The target was a STAS domain-containing protein from Georgenia, possibly a single domain of it. The site lay where its N-terminal strand runs beside a helix, offering exposed backbone and a largely hydrophobic surface.

Target sequence: MLNFNVRMDDPIGTTRVQVAGMLDVHNATEFSHMVHQVSEAAGTRACYDFTELDVVDSAGWAAVRTFVRDAQEYGGDVRPPANA

The starting design was a 93-residue minibinder: SIEEILREKFKNSANPDNLETEEEREFARKLEKERKKLLKEIKKLIKEKAKKHPEVKNYIKRVKKLIKFFKIMPNVVSLIEQLKEAKKELEEL

The two are predicted to dock like this:
Amino acid sequence: MLNFNVRMDDPIGTTRVQVAGMLDVHNATEFSHMVHQVSEAAGTRACYDFTELDVVDSAGWAAVRTFVRDAQEYGGDVRPPANA
Amino acid sequence: SIEEILREKFKNSANPDNLETEEEREFARKLEKERKKLLKEIKKLIKEKAKKHPEVKNYIKRVKKLIKFFKIMPNVVSLIEQLKEAKKELEEL
Repeated sequence: MLNFNVRMDDPIGTTRVQVAGMLDVHNATEFSHMVHQVSEAAGTRACYDFTELDVVDSAGWAAVRTFVRDAQEYGGDVRPPANA
Repeated sequence: SIEEILREKFKNSANPDNLETEEEREFARKLEKERKKLLKEIKKLIKEKAKKHPEVKNYIKRVKKLIKFFKIMPNVVSLIEQLKEAKKELEEL
């Protein structure tokens, strides 16, 4: 089960996106869809925090790596899962 | 209290599987009513403040982002709290 916390400090500040919970083959597509929707809404000034994300299988890791690669193309800041 | 437990449970969750009891479903309906009321009040404040304060355009962009997040993650308590903060900031202009 995935939990998303989105925080906007001010109009010109960074949008903070934290994702927590368990990520596996059963919800990897939902994760990818949701983080892409959130990133489109947040724009280029966003910080993603996955340190509380419990990635339990290869499908979950593939989804995280794909998003991190895409975010790095924008200069985005991503904190990977704690046991990466 | 049960309300504190429910607020913590829905603080950051968009998962509908969290709606297992009638108490949870009633709490979610309460959040939806609160969200709709806040959006109406904010829209009214924006109309009033836009005439006096050109800088309100940046807050309009912020509110539009919050509305997008609400469409993606309905009934998330932390988003409702952020909307209340935005309303307070508009009122203080």

All structures and binding effects described here are computational predictions, not measurements. Each variant was made from, and compared with, the best design so far, called the reference. Changes always refer to binder residues.

## Variant 1: positions 62 and 79

R62->I + L79->M was a predicted downgrade to binding. In the binder's third helix, R62 had lain against target M8 and D10 and hydrogen-bonded to the M8 backbone, while L79 only grazed target V6. Isoleucine cannot make that side-chain bond, which may have mattered, but the variant could not be placed reliably on the target.

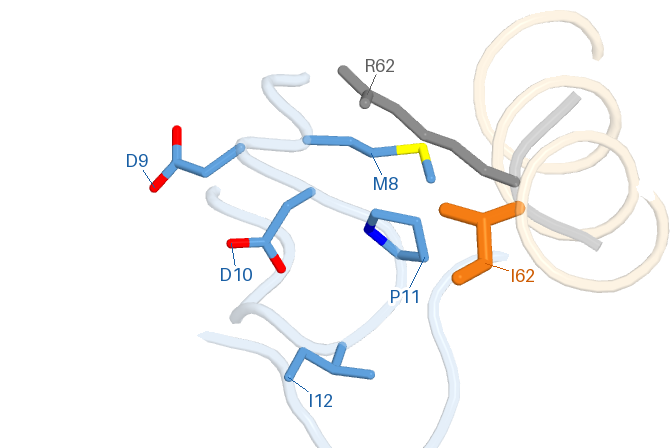
R62->I overlaid on the reference pose, with the old side chain gray, the new one orange, and target M8, D10, P11 and their neighbors blue. Only one of the repeated predictions is pictured each time, with dashes for its possible hydrogen bonds; the description keeps to bonds found in a majority of the models.

## Variant 2: positions 15 and 69

With N15->I + F69->D, binding was expected to fall far below the reference. Binder N15 had merely brushed target M1, but F69 sat between strand and helix, against target V6, M8, T15, V38, A41 and A42. No dependable complex emerged. Burying a carboxylate in that greasy pocket was the likely problem, though it was not tested alone.

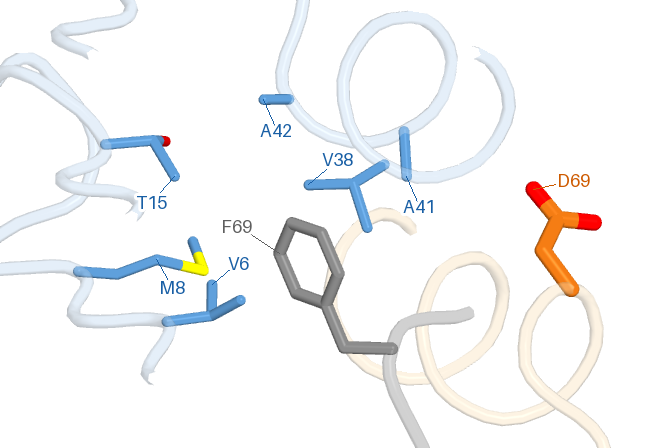
F69->D overlaid on the reference pose, among target V6, M8, T15, V38, A41 and A42.

## Variant 3: positions 65 and 66

In predicted binding, K65->M + L66->E was severely impaired. Both original residues had touched target M8, and K65 also met target A42 and hydrogen-bonded to its backbone. The new arrangement was uncertain, but methionine lacks lysine's donor group and glutamate would put charge beside a hydrophobic side chain. Either could have hurt.

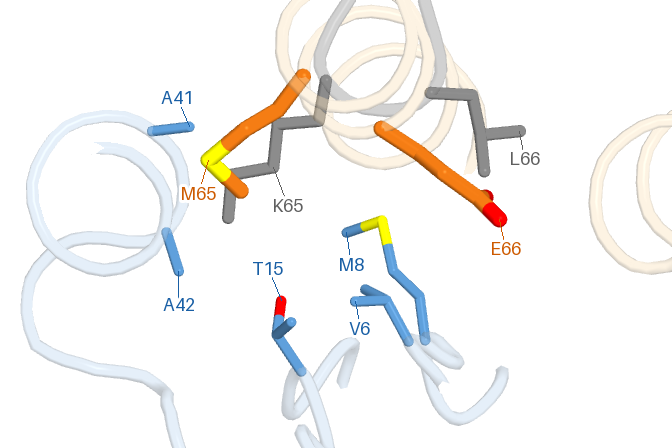
K65->M + L66->E near target M8, T15 and A42.

## Variant 4: positions 12, 66 and 68

In the model, N12->H + L66->M + K68->Y left the binder much worse at binding. Binder N12 had paired backbone to backbone with target F4, while L66 rested on target M8 and K68 on target A41. Without a trustworthy pose, the contacts could not show which change was responsible.

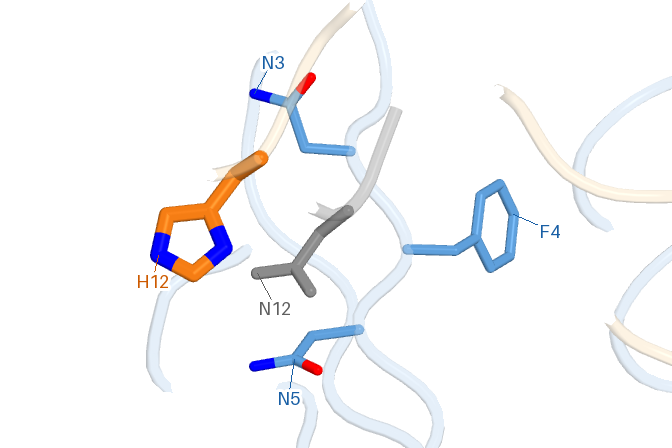
N12->H beside target N3, F4 and N5.

## Variant 5: positions 69, 72 and 76

For F69->I + I72->L + V76->L, computed binding was lower. Binder F69 had filled the pocket, I72 lay along the target helix at M34, Q37 and V38, and V76 skimmed target F4. All the replacements were hydrophobic, yet the docking became uncertain, suggesting that shape mattered as well as greasiness.

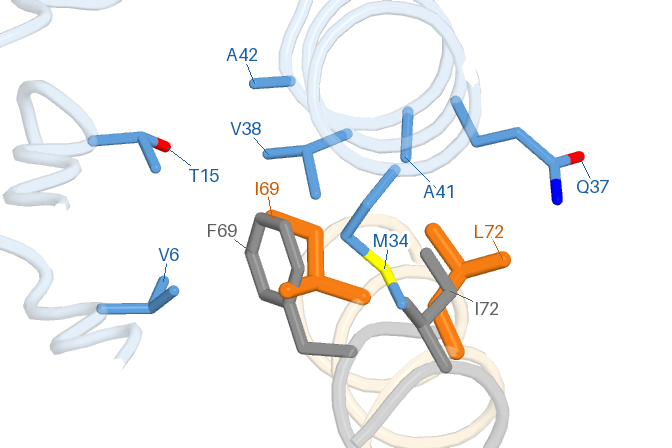
F69->I + I72->L with target V6, M34, Q37 and V38.

## Variant 6: positions 15, 72 and 85

N15->S + I72->A + E85->Q amounted to a downgrade in modelled binding. Binder N15 had scarcely reached the target and E85 had no consistent partner. That made I72 the natural suspect, since alanine would cover less of target M34, Q37 and V38, but there was no reliable structure to confirm it.

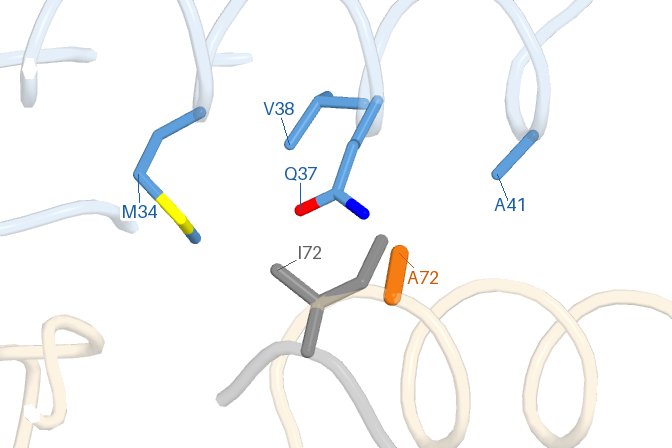
I72->A facing target M34, Q37, V38 and A41.

## Variant 7: positions 65 and 72

After K65->P + I72->V, binding was expected to drop sharply. Proline would remove the lysine's hydrogen bond to target A42 and could distort the third helix, which carried much of the interface. Valine would also shorten the reach toward the target helix. Both remained inferences, as the complex was poorly defined.

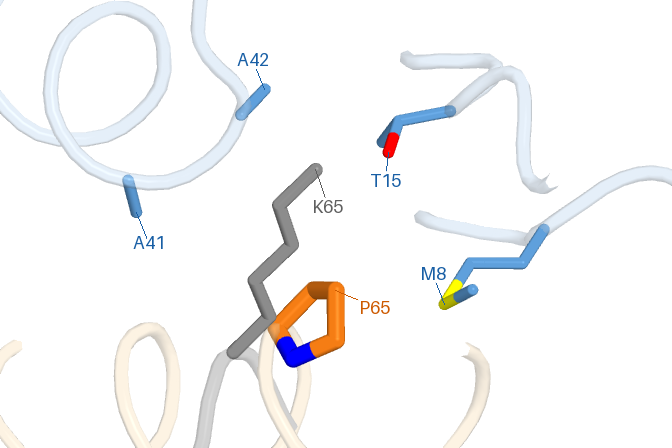
K65->P near target M8, T15, A41 and A42.

## Variant 8: positions 13 and 65

The S13->I + K65->E variant was impaired in predicted binding. Binder S13 had made only glancing contact with target N3. Glutamate at 65 could not donate lysine's hydrogen bond to the backbone of target A42, a plausible cost, although the new contacts were unresolved.

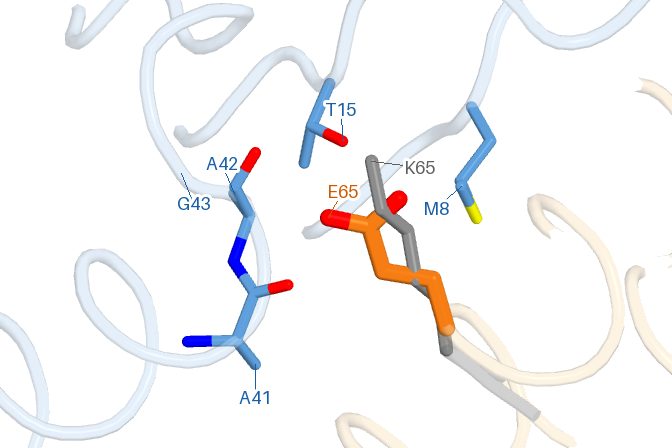
K65->E near target M8, T15, A42 and G43.

## Variant 9: positions 69 and 72

As modelled, F69->D + I72->V made the design far worse at binding. No convincing placement was found. Aspartate at 69 had now fared badly alongside different companion changes, strengthening the inference that the pocket around target V6, M8 and V38 disfavored a small, charged residue.

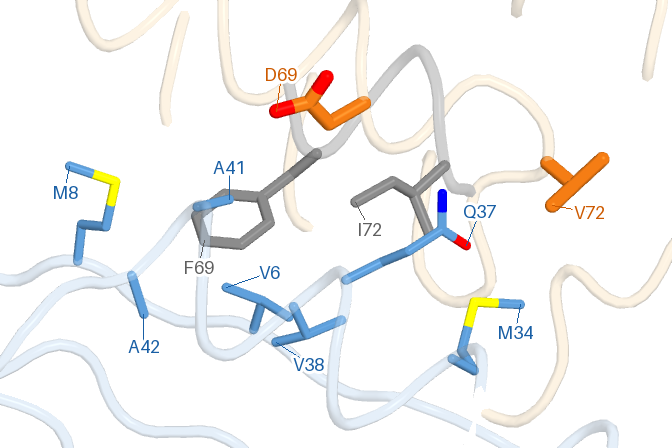
F69->D + I72->V overlaid on the reference pose, with target V6, M8, M34 and V38.

## Variant 10: positions 69, 73 and 85

For F69->M + M73->Y + E85->Y, predicted binding was much lower. Binder M73, in the loop after the third helix, had rested against target F4 and V6, while E85 had no regular contact. Losing the ring at 69 or burying a hydroxyl at 73 might have been costly, but the pose was too uncertain to tell. The starting design remained the reference.

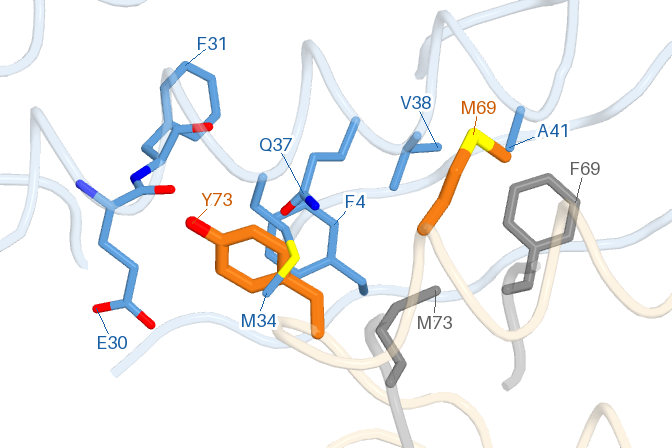
F69->M + M73->Y overlaid on the reference pose, with target F4, F31, M34 and V38.

## Variant 11: positions 13 and 73

S13->A + M73->F was a predicted upgrade to binding. Where serine had hardly touched target N3, A13 in the binder's strand lay against target F4 and formed a backbone hydrogen bond with it. F73 kept methionine's contact with target F4 and exchanged V6 for M34 and V38, so its ring spanned the target's strand and helix. Binder R62 lost its packing against target D10.

Better strand pairing, better hydrophobic filling or both could explain the gain. Both changes were carried forward in the new reference.

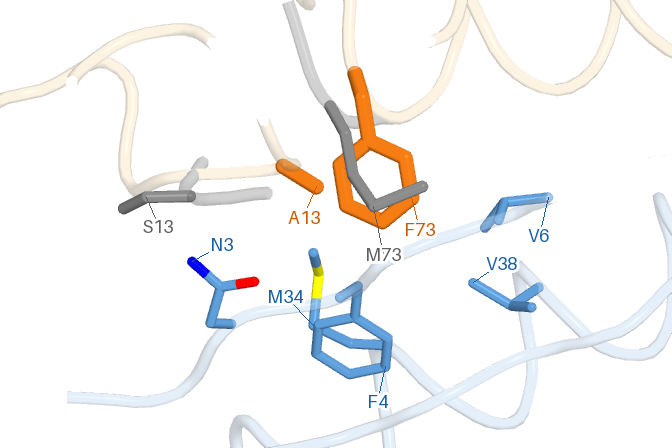
S13->A + M73->F with target N3, F4, V6, M34 and V38.

## Variant 12: positions 12, 14 and 88

With N12->T + A14->R + K88->E, binding was expected to decrease greatly. In the new reference, binder N12 hydrogen-bonded to target N3 and N5, whereas A14 and K88 had no lasting target contacts. The variant gave no reliable complex, and the old contacts alone did not explain so large a loss.

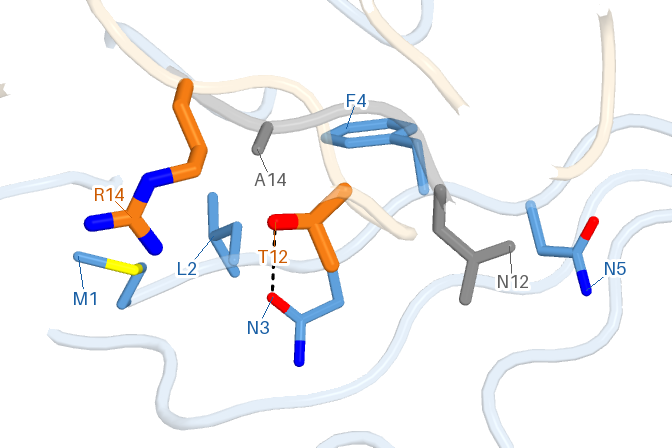
N12->T + A14->R along target M1 through N5.

## Variant 13: positions 61 and 62

In computed binding, K61->M + R62->W was impaired. Position 61 gave up a marginal touch on target P11, while W62 kept arginine's contact with target M8 and added P11. The extra packing brought no net benefit. Perhaps removing positive charges near target D10 outweighed it.

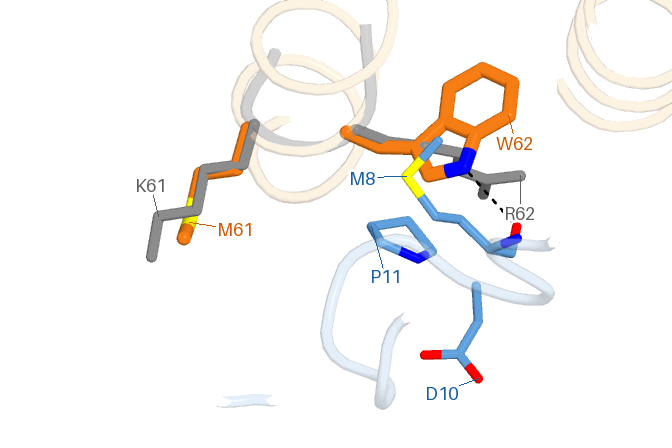
K61->M + R62->W beside target M8, D10 and P11.

## Variant 14: positions 12, 62 and 72

In the model, N12->T + R62->N + I72->L left a much poorer binder. N12 had engaged target N3 and N5, R62 target M8, and I72 target Q37 and V38. With separate parts of the interface altered together and no credible pose, the loss could not be assigned to any one change.

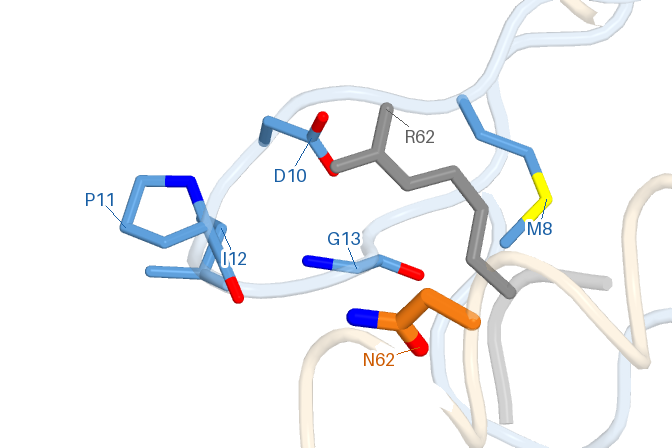
R62->N near target M8, D10 and P11.

## Variant 15: positions 72 and 73

For I72->Y + F73->M, predicted binding was far lower. Restoring methionine removed the ring that had met target F4, M34 and V38, and tyrosine may have been too bulky for isoleucine's place against target Q37 and V38. Where the new side chains sat remained unclear.

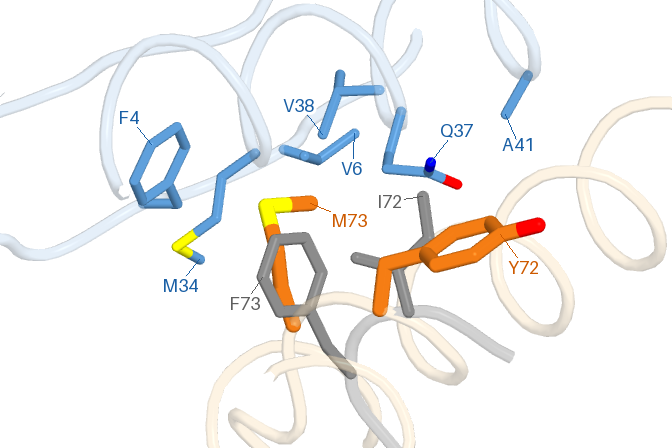
I72->Y + F73->M with target F4, M34, Q37 and V38.

## Variant 16: positions 73 and 85

F73->V + E85->I was a large downgrade in modelled binding. Valine was probably too short to span target F4, M34 and V38. In this reference, binder E85 also formed a salt bridge with target R7, which isoleucine could not keep. The variant had no well-defined pose, and either loss may have contributed.

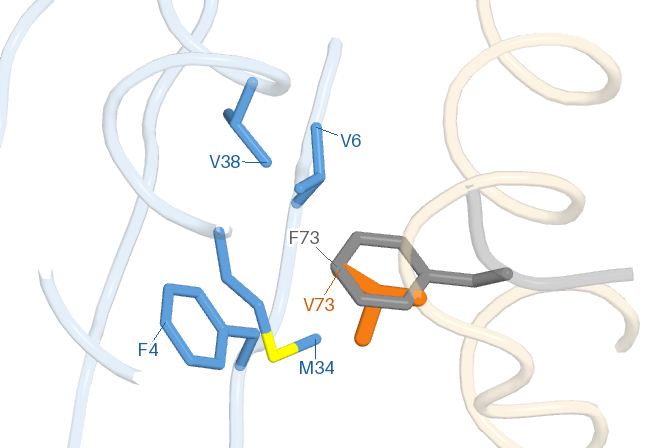
F73->V among target F4, V6, M34 and V38.

## Variant 17: positions 12, 15 and 76

With N12->T + N15->L + V76->N, binding was expected to rise far above the reference. Whereas N15 had only brushed target M1, L15 made a backbone hydrogen bond with target L2 and nestled against L2, F4, E30 and M34. T12 still touched target N3 and N5 but hydrogen-bonded only to N3, and position 76 had no steady partner before or after.

Elsewhere, binder R62 gained packing and a salt bridge with target D10, I72 regained target M34, and N58 left target P11. Leucine seemed the likeliest contributor, extending the strand pairing while covering hydrophobic surface, but no variant isolated it. All three changes entered the reference, including N12->T, which had earlier appeared in two poor variants.

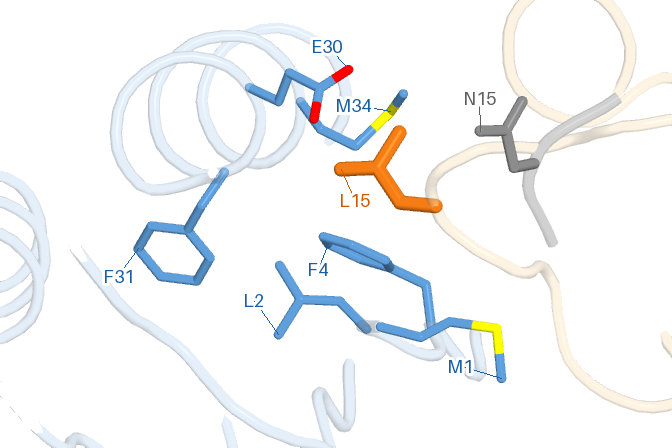
N15->L with target L2, F4, E30, F31 and M34.

## Variant 18: positions 58, 62 and 65

The N58->F + R62->E + K65->R variant was impaired in predicted binding. F58 found new contacts with target P11 and I12, and binder Y59 also reached P11. E62 lay against target M8 and P11 without the D10 salt bridge, while R65 kept its packing but lost lysine's hydrogen bonds to target T15 and A42. The lost polar interactions plausibly outweighed the added packing, and the changes were not kept.

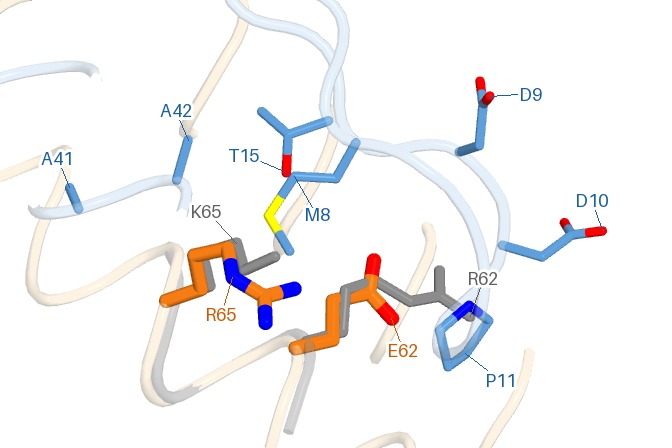
R62->E + K65->R with target M8, D10, P11, T15 and A42.

## What the predictions favored

The best design was variant 17, carrying N12->T + S13->A + N15->L + M73->F + V76->N. It had a confidently modelled interface and was predicted to bind far better than the start.

Final sequence: SIEEILREKFKTAALPDNLETEEEREFARKLEKERKKLLKEIKKLIKEKAKKHPEVKNYIKRVKKLIKFFKIFPNNVSLIEQLKEAKKELEEL

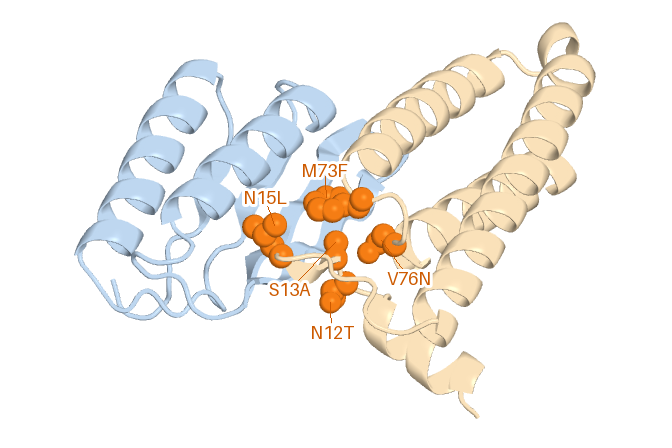
The whole final complex, with the target pale blue, the binder pale orange and side chains that differ from the start as orange spheres.

Since changes always came in groups, the preferences at individual positions are inferences. The predictions favored a binder strand paired with the backbone of target L2 and F4, with a small alanine at binder position 13, a leucine at 15 reaching toward target M34, and a polar residue at 12 beside target N3. They also favored a hydrophobic center, with phenylalanines at 69 and 73 bridging the target's strand and helix, flanked by binder L66 and I72. Around it, they favored matched polar groups: binder R62 with target D10, K65 with target T15 and A42, Q82 with the backbone of target V6 and M8, and E85 with target R7.

The predictions argued against acidic residues at binder positions 66 and 69, proline in the third helix, replacing either phenylalanine, reshaping I72, and trading the polar interactions of R62 and K65 for extra packing around target P11.